Reshaping a nanobody against a DUF427 domain-containing protein

We started with a nanobody of 123 residues that had no reliably predicted way of sitting on its target, a DUF427 domain-containing protein. Nothing here was measured: the structures and the effects on binding are a computer model's guesses, though presumably sensible ones.

The target was: MPTASWNRAVIAQAADDDIKVVENNVYFPPSAVNQSYLQASSHQTTCPWKGTASYYNVVVDGKVNENAAWYYPQPFDAAKEIAGHVAFWRGIDVQS

The starting nanobody was: EVQLVESGGGLVQPGGSLRLSCAASGFTSFKYTFIGWVRRAPGKGEELVARIIPLVDYTYYADSVKGRFTISADISKNTAYLQMNSLRVEDTAVYYCARITSDHHGQDTPDIWGQGTLVTVSS

This is the structural model for those sequences.
């Protein structure tokens, strides 16, 4: 069962059929993410074929992993199936 | 398991052509995967030659091969191709097919490699 974990907390968990894998990154549907661990970030990046990514900080027990999650709120058409899905990096342990 | 199997290498004269193939298996989503070729030549280290996202034909080419090499993919066959034209002696290398993880933060990291296929260009 796919999970994203950090600092002993499960940040996201979903069934195999509910995740998407794009560029070998695991994208969790928003319903699978525990929003209490997320803090909005003003950071953004742009991908030529996916669109503009927005970011969250991941916060667990007062510890902050800055910009450790990203998502595409309005992706370009080729990436529309991951709209709103959340991916993790920066030491977040993603098991799938 | 994820596997990449290259074919099509060999000996060719300068100005000649070769077509490399990379058959991928075990991928969850080949059409969304960066796949490409990295080459190693004596004294030159590794060079990312070309890569593609099959679904959208999103490509990159090293400056050293632009206009001579063309990367393509056939999603129905889970196969990527590198057409190498106007080959030069300096293209001599072992060519590895690779799956590339892009962390869209500016790092492209090959994480699954094929066994490599030797391309020798000599007169």

Residues are numbered sequentially along each chain, not by an antibody scheme. Replacements were always in the binder, and the partners they touched were always in the target.

1. The first mutant combined Y32L in CDR1 with S102A and H105D in CDR3. Without a settled pose, the old residues had no contacts we could trust. Predicted affinity decreased, and the starting design remained the current lead. The mutant's placement was uncertain too, leaving no structural explanation.

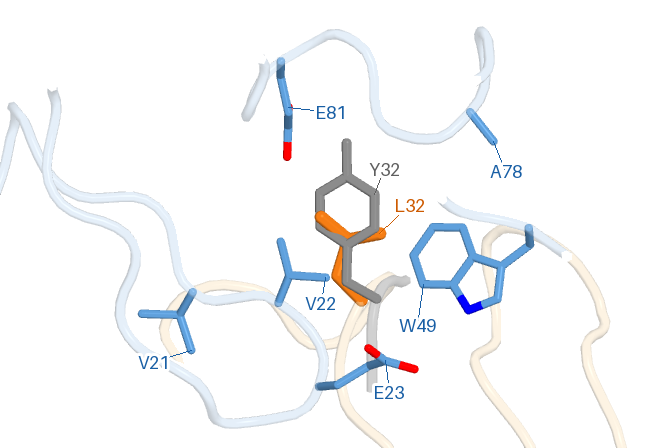
Binder replacement Y32L near target V22, W49 and E81, with the old side chain gray, the new one orange and target residues blue. Dashes in these pictures mark polar contacts in a single prediction; the discussion ignores those that don't recur across predictions.

2. Next came S102N and D111F, both in CDR3 and both without known partners. Together they were expected to hurt. The pair enlarged a polar side chain and traded a charge for an aromatic ring, but no dependable pose emerged to interpret.

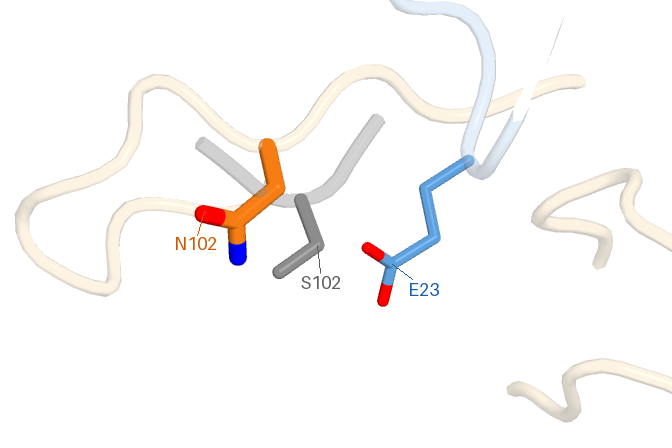
Binder replacement S102N near target E23.

3. V56M in CDR2 was tried with D103Y and H105V in CDR3, again at positions with undefined contacts. This mutant was expected to be a weaker binder. Its loops were more hydrophobic, yet it still found no definite place on the target.

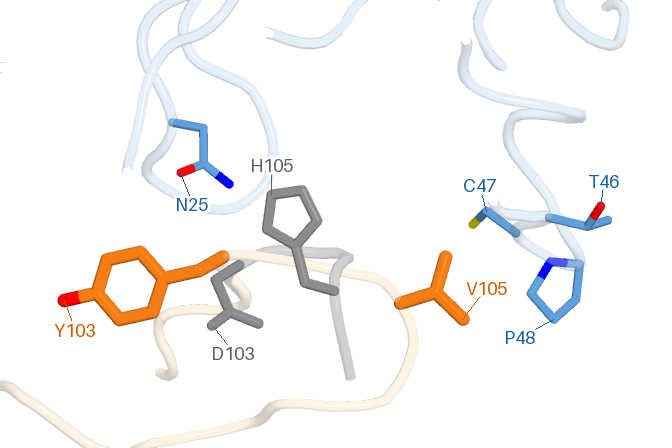
Binder replacements H105V and D103Y near target N25, T46, C47 and P48, with the old binder laid onto the new pose.

4. This mutant changed one residue in each loop of the unplaced binder: F34L, I53V and D103G. Predicted affinity increased greatly, and it became the current lead. Now there was a credible pose, with binder L34 against target E23 and binder V53 against target E23 and W49, while G103 had no consistent partner. Smaller side chains may have let the loops approach, and glycine may have freed CDR3 to bend, but their contributions could not be separated.

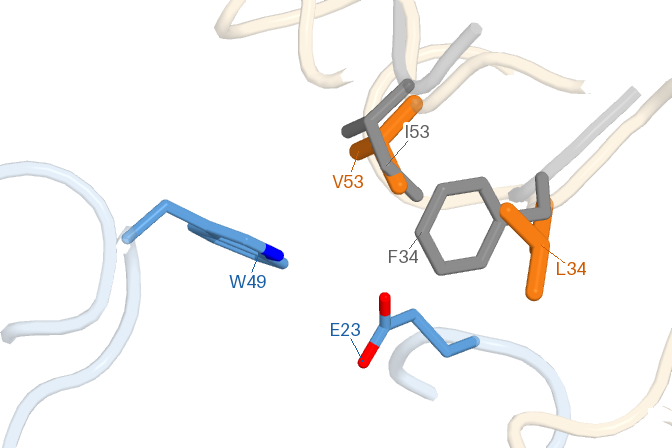
Binder replacements I53V and F34L beside target E23 and W49.

5. In CDR1, T28R was paired with Y32L. T28 had no lasting contact, whereas Y32 lay against target V22, W49 and E81, hydrogen-bonded to E81, and paired its backbone with that of E23. The replacements were predicted to be helpful, and both were carried forward. R28 hydrogen-bonded to the backbone of target D16 and lay along I19 and V21. L32 gave up target E81 but kept the other contacts. Arginine plausibly suited this patch because its long stem could cover hydrophobic residues while its tip reached a polar partner.

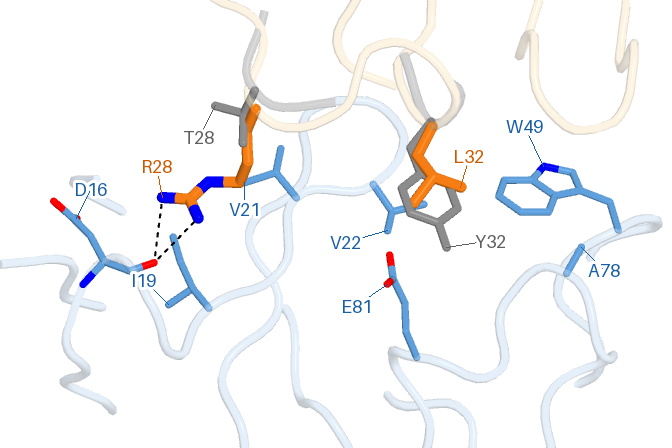
Binder replacements Y32L and T28R with target D16, I19, V21, V22, W49 and E81.

6. Then came R28T, L55I and G103N. R28 had been holding target D16, I19 and V21, while binder L55 only grazed target A78 and G103 grazed target W89. Predicted affinity decreased sharply. Neither T28 nor I55 kept a steady partner, and N103 remained at the fringe of target W89. Losing the arginine was the most visible likely cause, although the other replacements may have added to it.

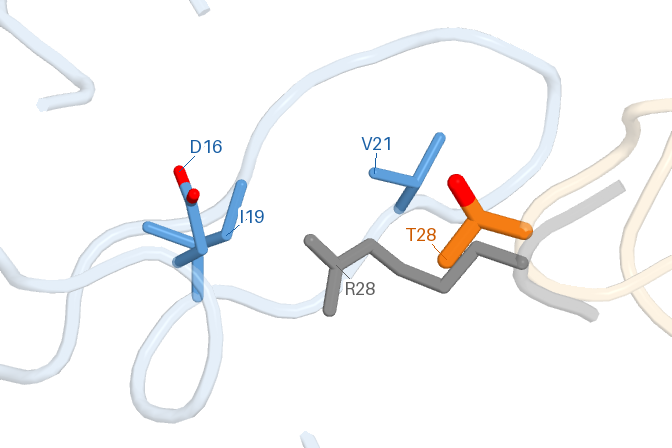
Binder replacement R28T beside target D16, I19 and V21.

7. R28S was combined with L55M and Y58V in CDR2. Besides the arginine's patch and the leucine's light touch on target A78, this involved Y58, which rested on target P48 and W49. The result was expected to be a much weaker binder. S28 lost the patch, M55 merely brushed target W49 and A78, and V58 kept only W49. Elsewhere, binder L32 came away from target V22 and W49, and binder H105 lost its hydrogen bond to target Y55. Shortening two contacting side chains may have loosened the whole interface.

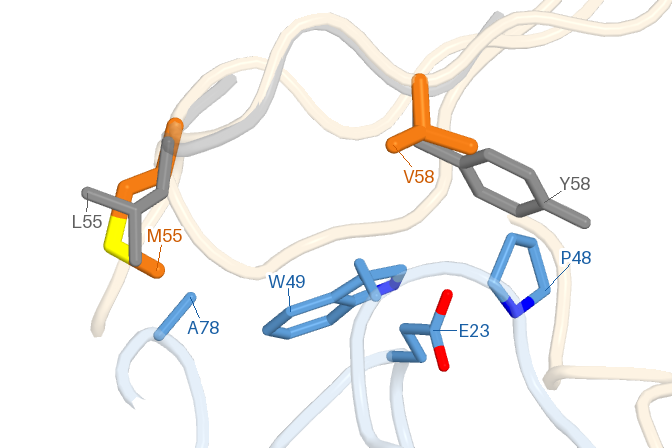
Binder replacements Y58V and L55M near target P48, W49 and A78.

8. Another mutant carried R28K, L55M and T101N. Originally, R28 spanned target D16, I19 and V21, L55 skimmed target A78, and T101 hydrogen-bonded to target N24. The combination was predicted to be very harmful. M55 settled onto target A78 and N101 kept the hydrogen bond, but K28 hardly reached the arginine's partners. Positive charge alone was apparently not enough, perhaps because lysine lacks arginine's broad, flat hydrogen-bonding group.

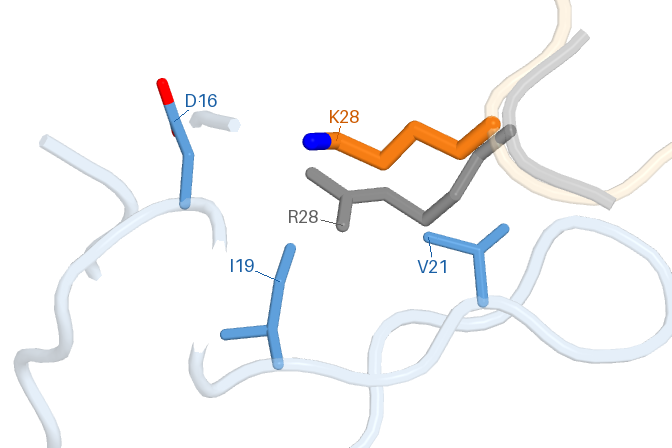
Binder replacement R28K beside target D16, I19 and V21.

9. In CDR3, S102Y came with H105L. S102 touched target E23 and used its backbone to hydrogen-bond to E23 and N25. H105 hydrogen-bonded to target Y55 and leaned on Y55 and W89. Predicted affinity was essentially unchanged, so the current lead stayed. Y102 preserved the serine's contacts, as backbone bonds can outlast a change of side chain. L105 had no regular partner, but binder H104 now met target W89, possibly compensating.

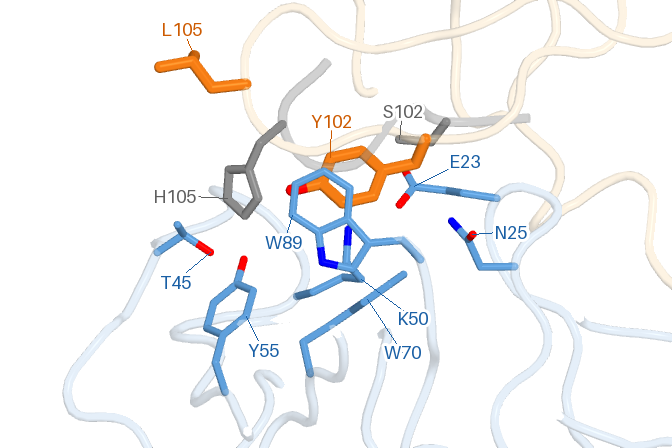
Binder replacements S102Y and H105L with target E23, N25, Y55 and W89.

10. The next pair was T33S and H105D. T33 in CDR1 scarcely met target E23, and H105 was engaged with target Y55 and W89. This mutant was expected to be a stronger binder and became the current lead. S33 stayed peripheral, D105 touched only target W89, and binder H104 again gained contact with that tryptophan. The histidine's bond to target Y55 thus seemed dispensable, though the contacts did not clearly explain the gain.

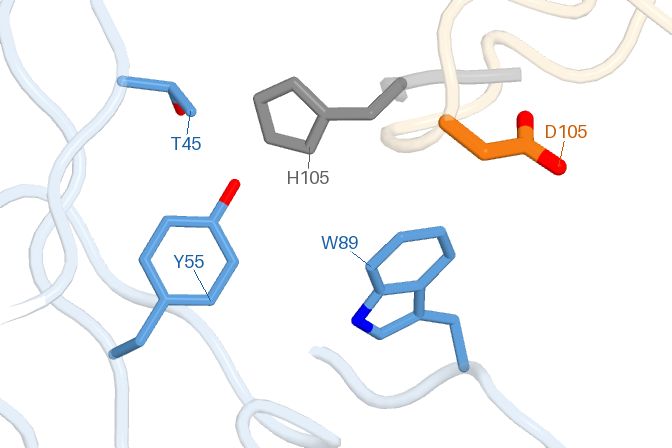
Binder replacement H105D near target T45, Y55 and W89.

11. S33Y was tried with R99N. S33 was just within reach of target E23, while R99, at the base of CDR3, pressed against target N24 and hydrogen-bonded to it. The pair was expected to hurt. Y33 gained nothing, N99 only grazed target N24, and binder R28 lost its bond to the target D16 backbone and its contact with I19. Asparagine was probably too short to stand in for arginine.

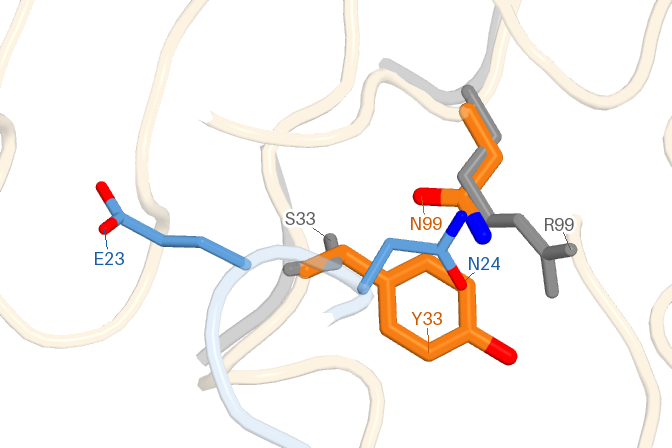
Binder replacements R99N and S33Y beside target E23 and N24.

12. Three CDR3 replacements followed: R99L, S102T and D111S. Both R99 and D111 hydrogen-bonded to target N24, and S102 bonded to the flanking target residues E23 and N25. Predicted affinity decreased. L99 touched target N24 without bonding, S111 had no stable contact, and binder T101 lost its close fit against N24. T102 retained only the bond to target N25. Target asparagine N24 can both donate and accept hydrogen bonds, so stripping away its polar partners was a likely cost.

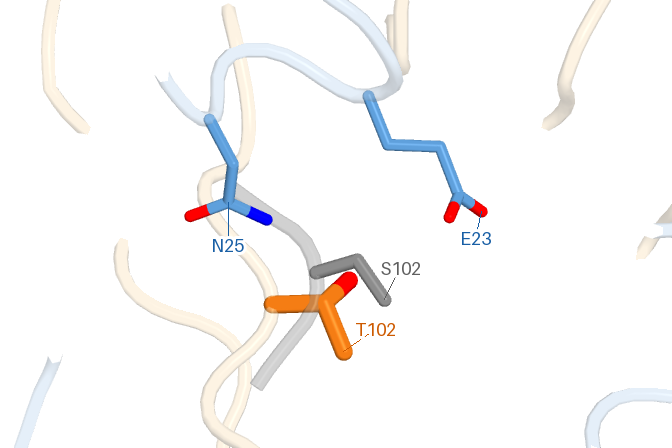
Binder replacement S102T beside target E23 and N25.

13. This mutant brought together S29F, L32R and S102T. S29 lightly touched target V21, L32 sat on target V22 and W49, and S102 held target E23 and N25. A large decrease in predicted affinity followed. F29 covered target V21 and R32 formed a salt bridge with target E81, but R32 left W49, and T102 lost the backbone bond to target E23. Binder R28 also came off target I19 and V21. The phenylalanine may have crowded it out, and the new salt bridge evidently did not offset the losses.

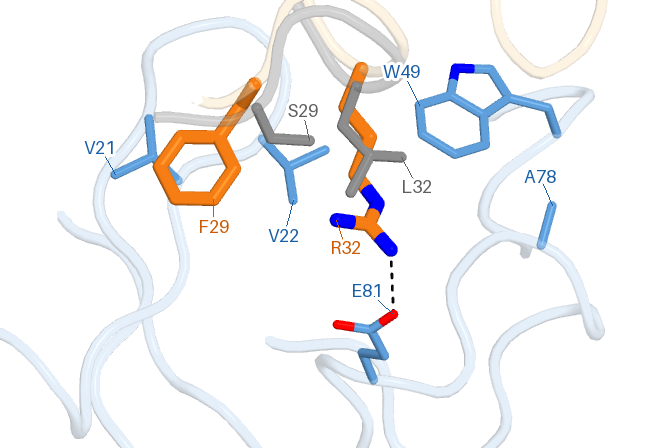
Binder replacements L32R and S29F with target V21, V22, W49 and E81.

14. Next were S102Y, H104W and D111T. In the current lead, H104 hydrogen-bonded to target Y55 and W70 and lay against W70 and W89, while S102 and D111 engaged the target's E23 to N25 stretch. The set was predicted to be harmful. W104 kept only target W89, Y102 lost target N25, and T111 lost target N24. Binder R99 and T101 also stopped bonding to N24, although the backbones of binder L34 and I100 took it up. The added bulk may have shifted CDR3.

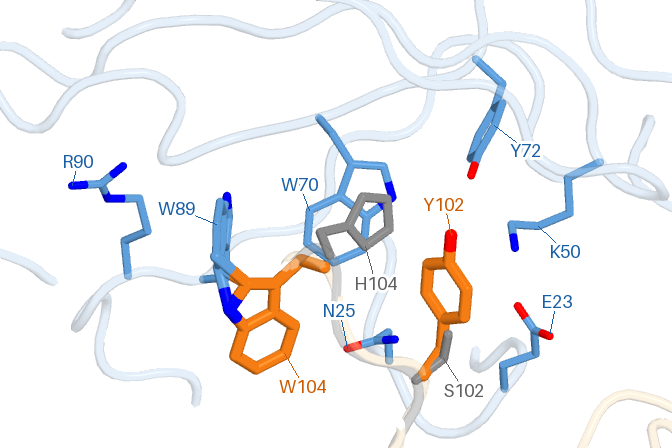
Binder replacements H104W and S102Y with target E23, N25, W70 and W89.

15. S102A, H104P and Q107T were tried in the same loop. S102 bonded to target E23 and N25, H104 sat among target Y55, W70 and W89, and Q107 had no persistent partner. Predicted affinity increased, and all three passed into the current lead. A102 kept the serine's contacts, and T107 just brushed target W89. P104 nestled against the three target aromatics and made a backbone hydrogen bond to target T45. Proline stacks well on aromatic faces and stiffens a loop, which made it a plausible contributor, though it was never tested alone.

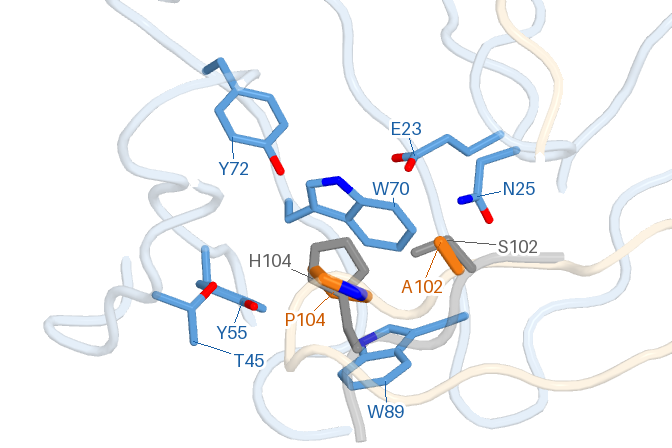
Binder replacements H104P and S102A with target E23, N25, T45, Y55, W70 and W89.

16. T101W and A102Y placed aromatic rings side by side. T101 had hydrogen-bonded to target N24, and A102 to target E23 and N25. The mutant was expected to be a weaker binder. W101 spread over target N24, N25 and W89 and bonded to N25 instead of N24, while Y102 kept the alanine's contacts. Since tyrosine at 102 had appeared tolerable in mutant 9, suspicion fell on the tryptophan and the lost bond.

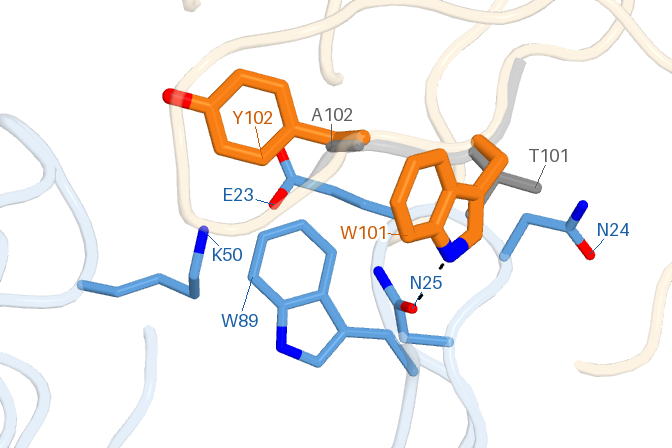
Binder replacements T101W and A102Y near target E23, N24, N25 and W89.

17. Then came L32Y, S33M and D105G. L32 rested on target V22 and W49, S33 skimmed target E23, and D105 lay on target W89. These replacements were expected to hurt. Y32 regained its hydrogen bond to target E81, M33 found no steady partner, and G105 left target W89 for faint contacts with T45 and Y55. Losing the tryptophan contact may have mattered, and reaching E81 again failed to rescue a mutant.

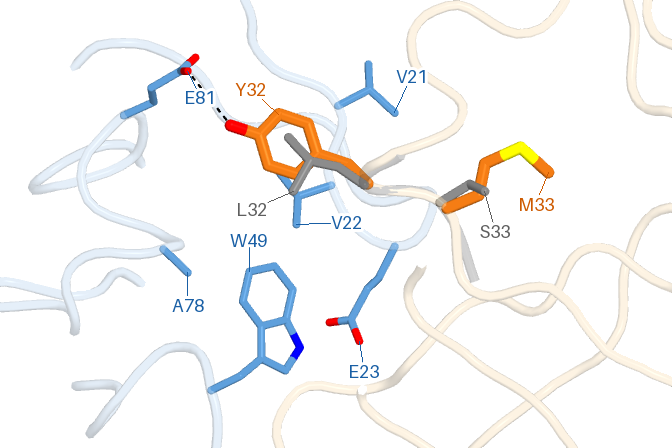
Binder replacements L32Y and S33M with target V22, E23, W49 and E81.

18. R99K was paired with D105I, changing a hydrogen-bond partner of target N24 and a neighbor of target W89. Predicted affinity decreased. K99 touched target N24 without bonding, and I105 contacted target T45 and W89. The backbones of binder L34 and I100 gained bonds to target N24, but binder T101 lost its own, and A102 lost its bonds to target E23 and N25. This suggested that CDR3 had slipped out of alignment.

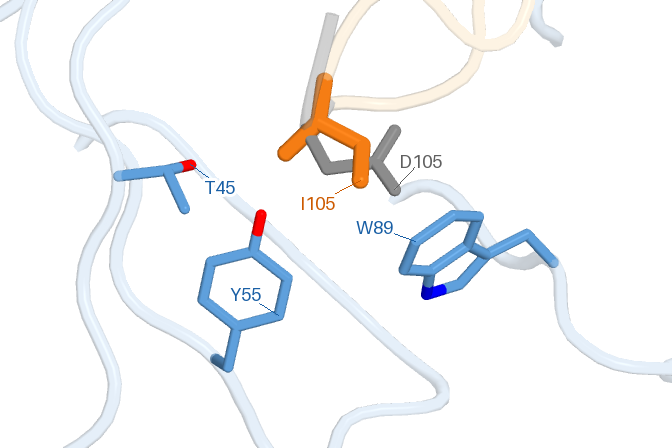
Binder replacement D105I near target T45, Y55 and W89.

19. In CDR1, S29W came with L34Y. S29 had a glancing contact with target V21, and L34 lay against target E23. The pair was predicted to be harmful. Y34 kept that contact, and W29 covered target K20 and V21, but binder R28 lost V21. As in mutant 13, a large ring at position 29 seemed to compete with the neighboring arginine.

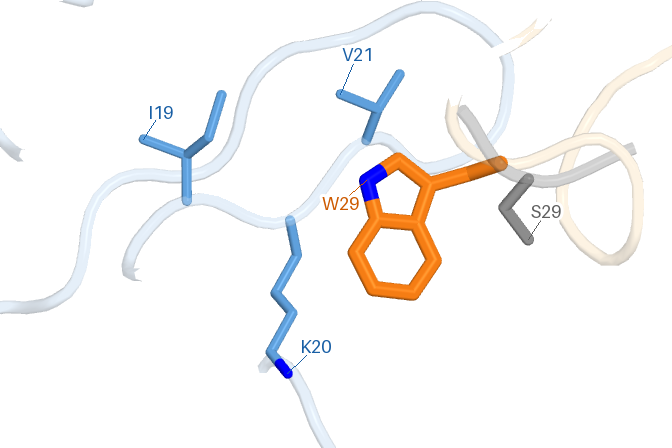
Binder replacement S29W beside target I19, K20 and V21.

The best design overall was mutant 15, carrying T28R, Y32L, T33S, F34L, I53V, S102A, D103G, H104P, H105D and Q107T. It had a confidently predicted interface and was expected to be a much stronger binder than the start.

Its sequence was: EVQLVESGGGLVQPGGSLRLSCAASGFRSFKLSLIGWVRRAPGKGEELVARIVPLVDYTYYADSVKGRFTISADISKNTAYLQMNSLRVEDTAVYYCARITAGPDGTDTPDIWGQGTLVTVSS

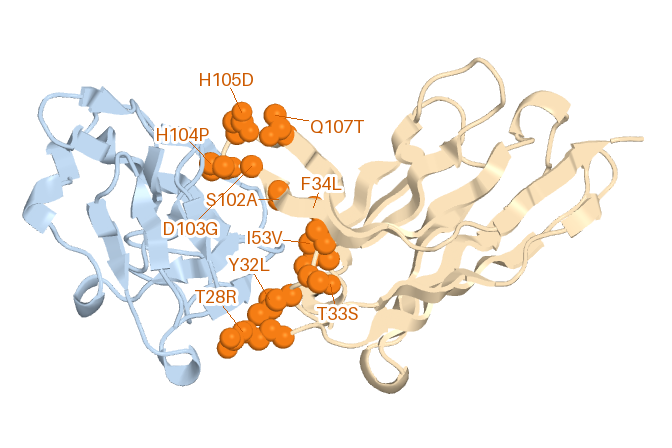
The whole final complex, with the target pale blue, the binder pale orange and side chains that differ from the start as orange spheres.

So what did this target want? Replacements always came in groups, so preferences at single positions remained inferences. At the center, the predictions favored hydrogen bonds to target E23, N24 and N25. Binder R99, T101 and D111 supplied polar partners for N24, and the backbone of binder A102 held the residues on either side.

Around that center, they favored arginine at binder position 28 for target D16, I19 and V21, and modest aliphatic side chains at 32, 34 and 53 for target V22, E23 and W49. Binder V56 and Y58 also covered W49, with the tyrosine reaching target P48. In CDR3, they favored glycine at 103, proline at 104 against target Y55, W70 and W89, and aspartate at 105 beside W89.

The predictions went against mutants that replaced binder R28 or R99, even with lysine, shortened Y58, removed D111, or put large rings at 29, 101 or 104. New contacts generally did not pay when they came at the expense of the existing hydrogen bonds and close packing.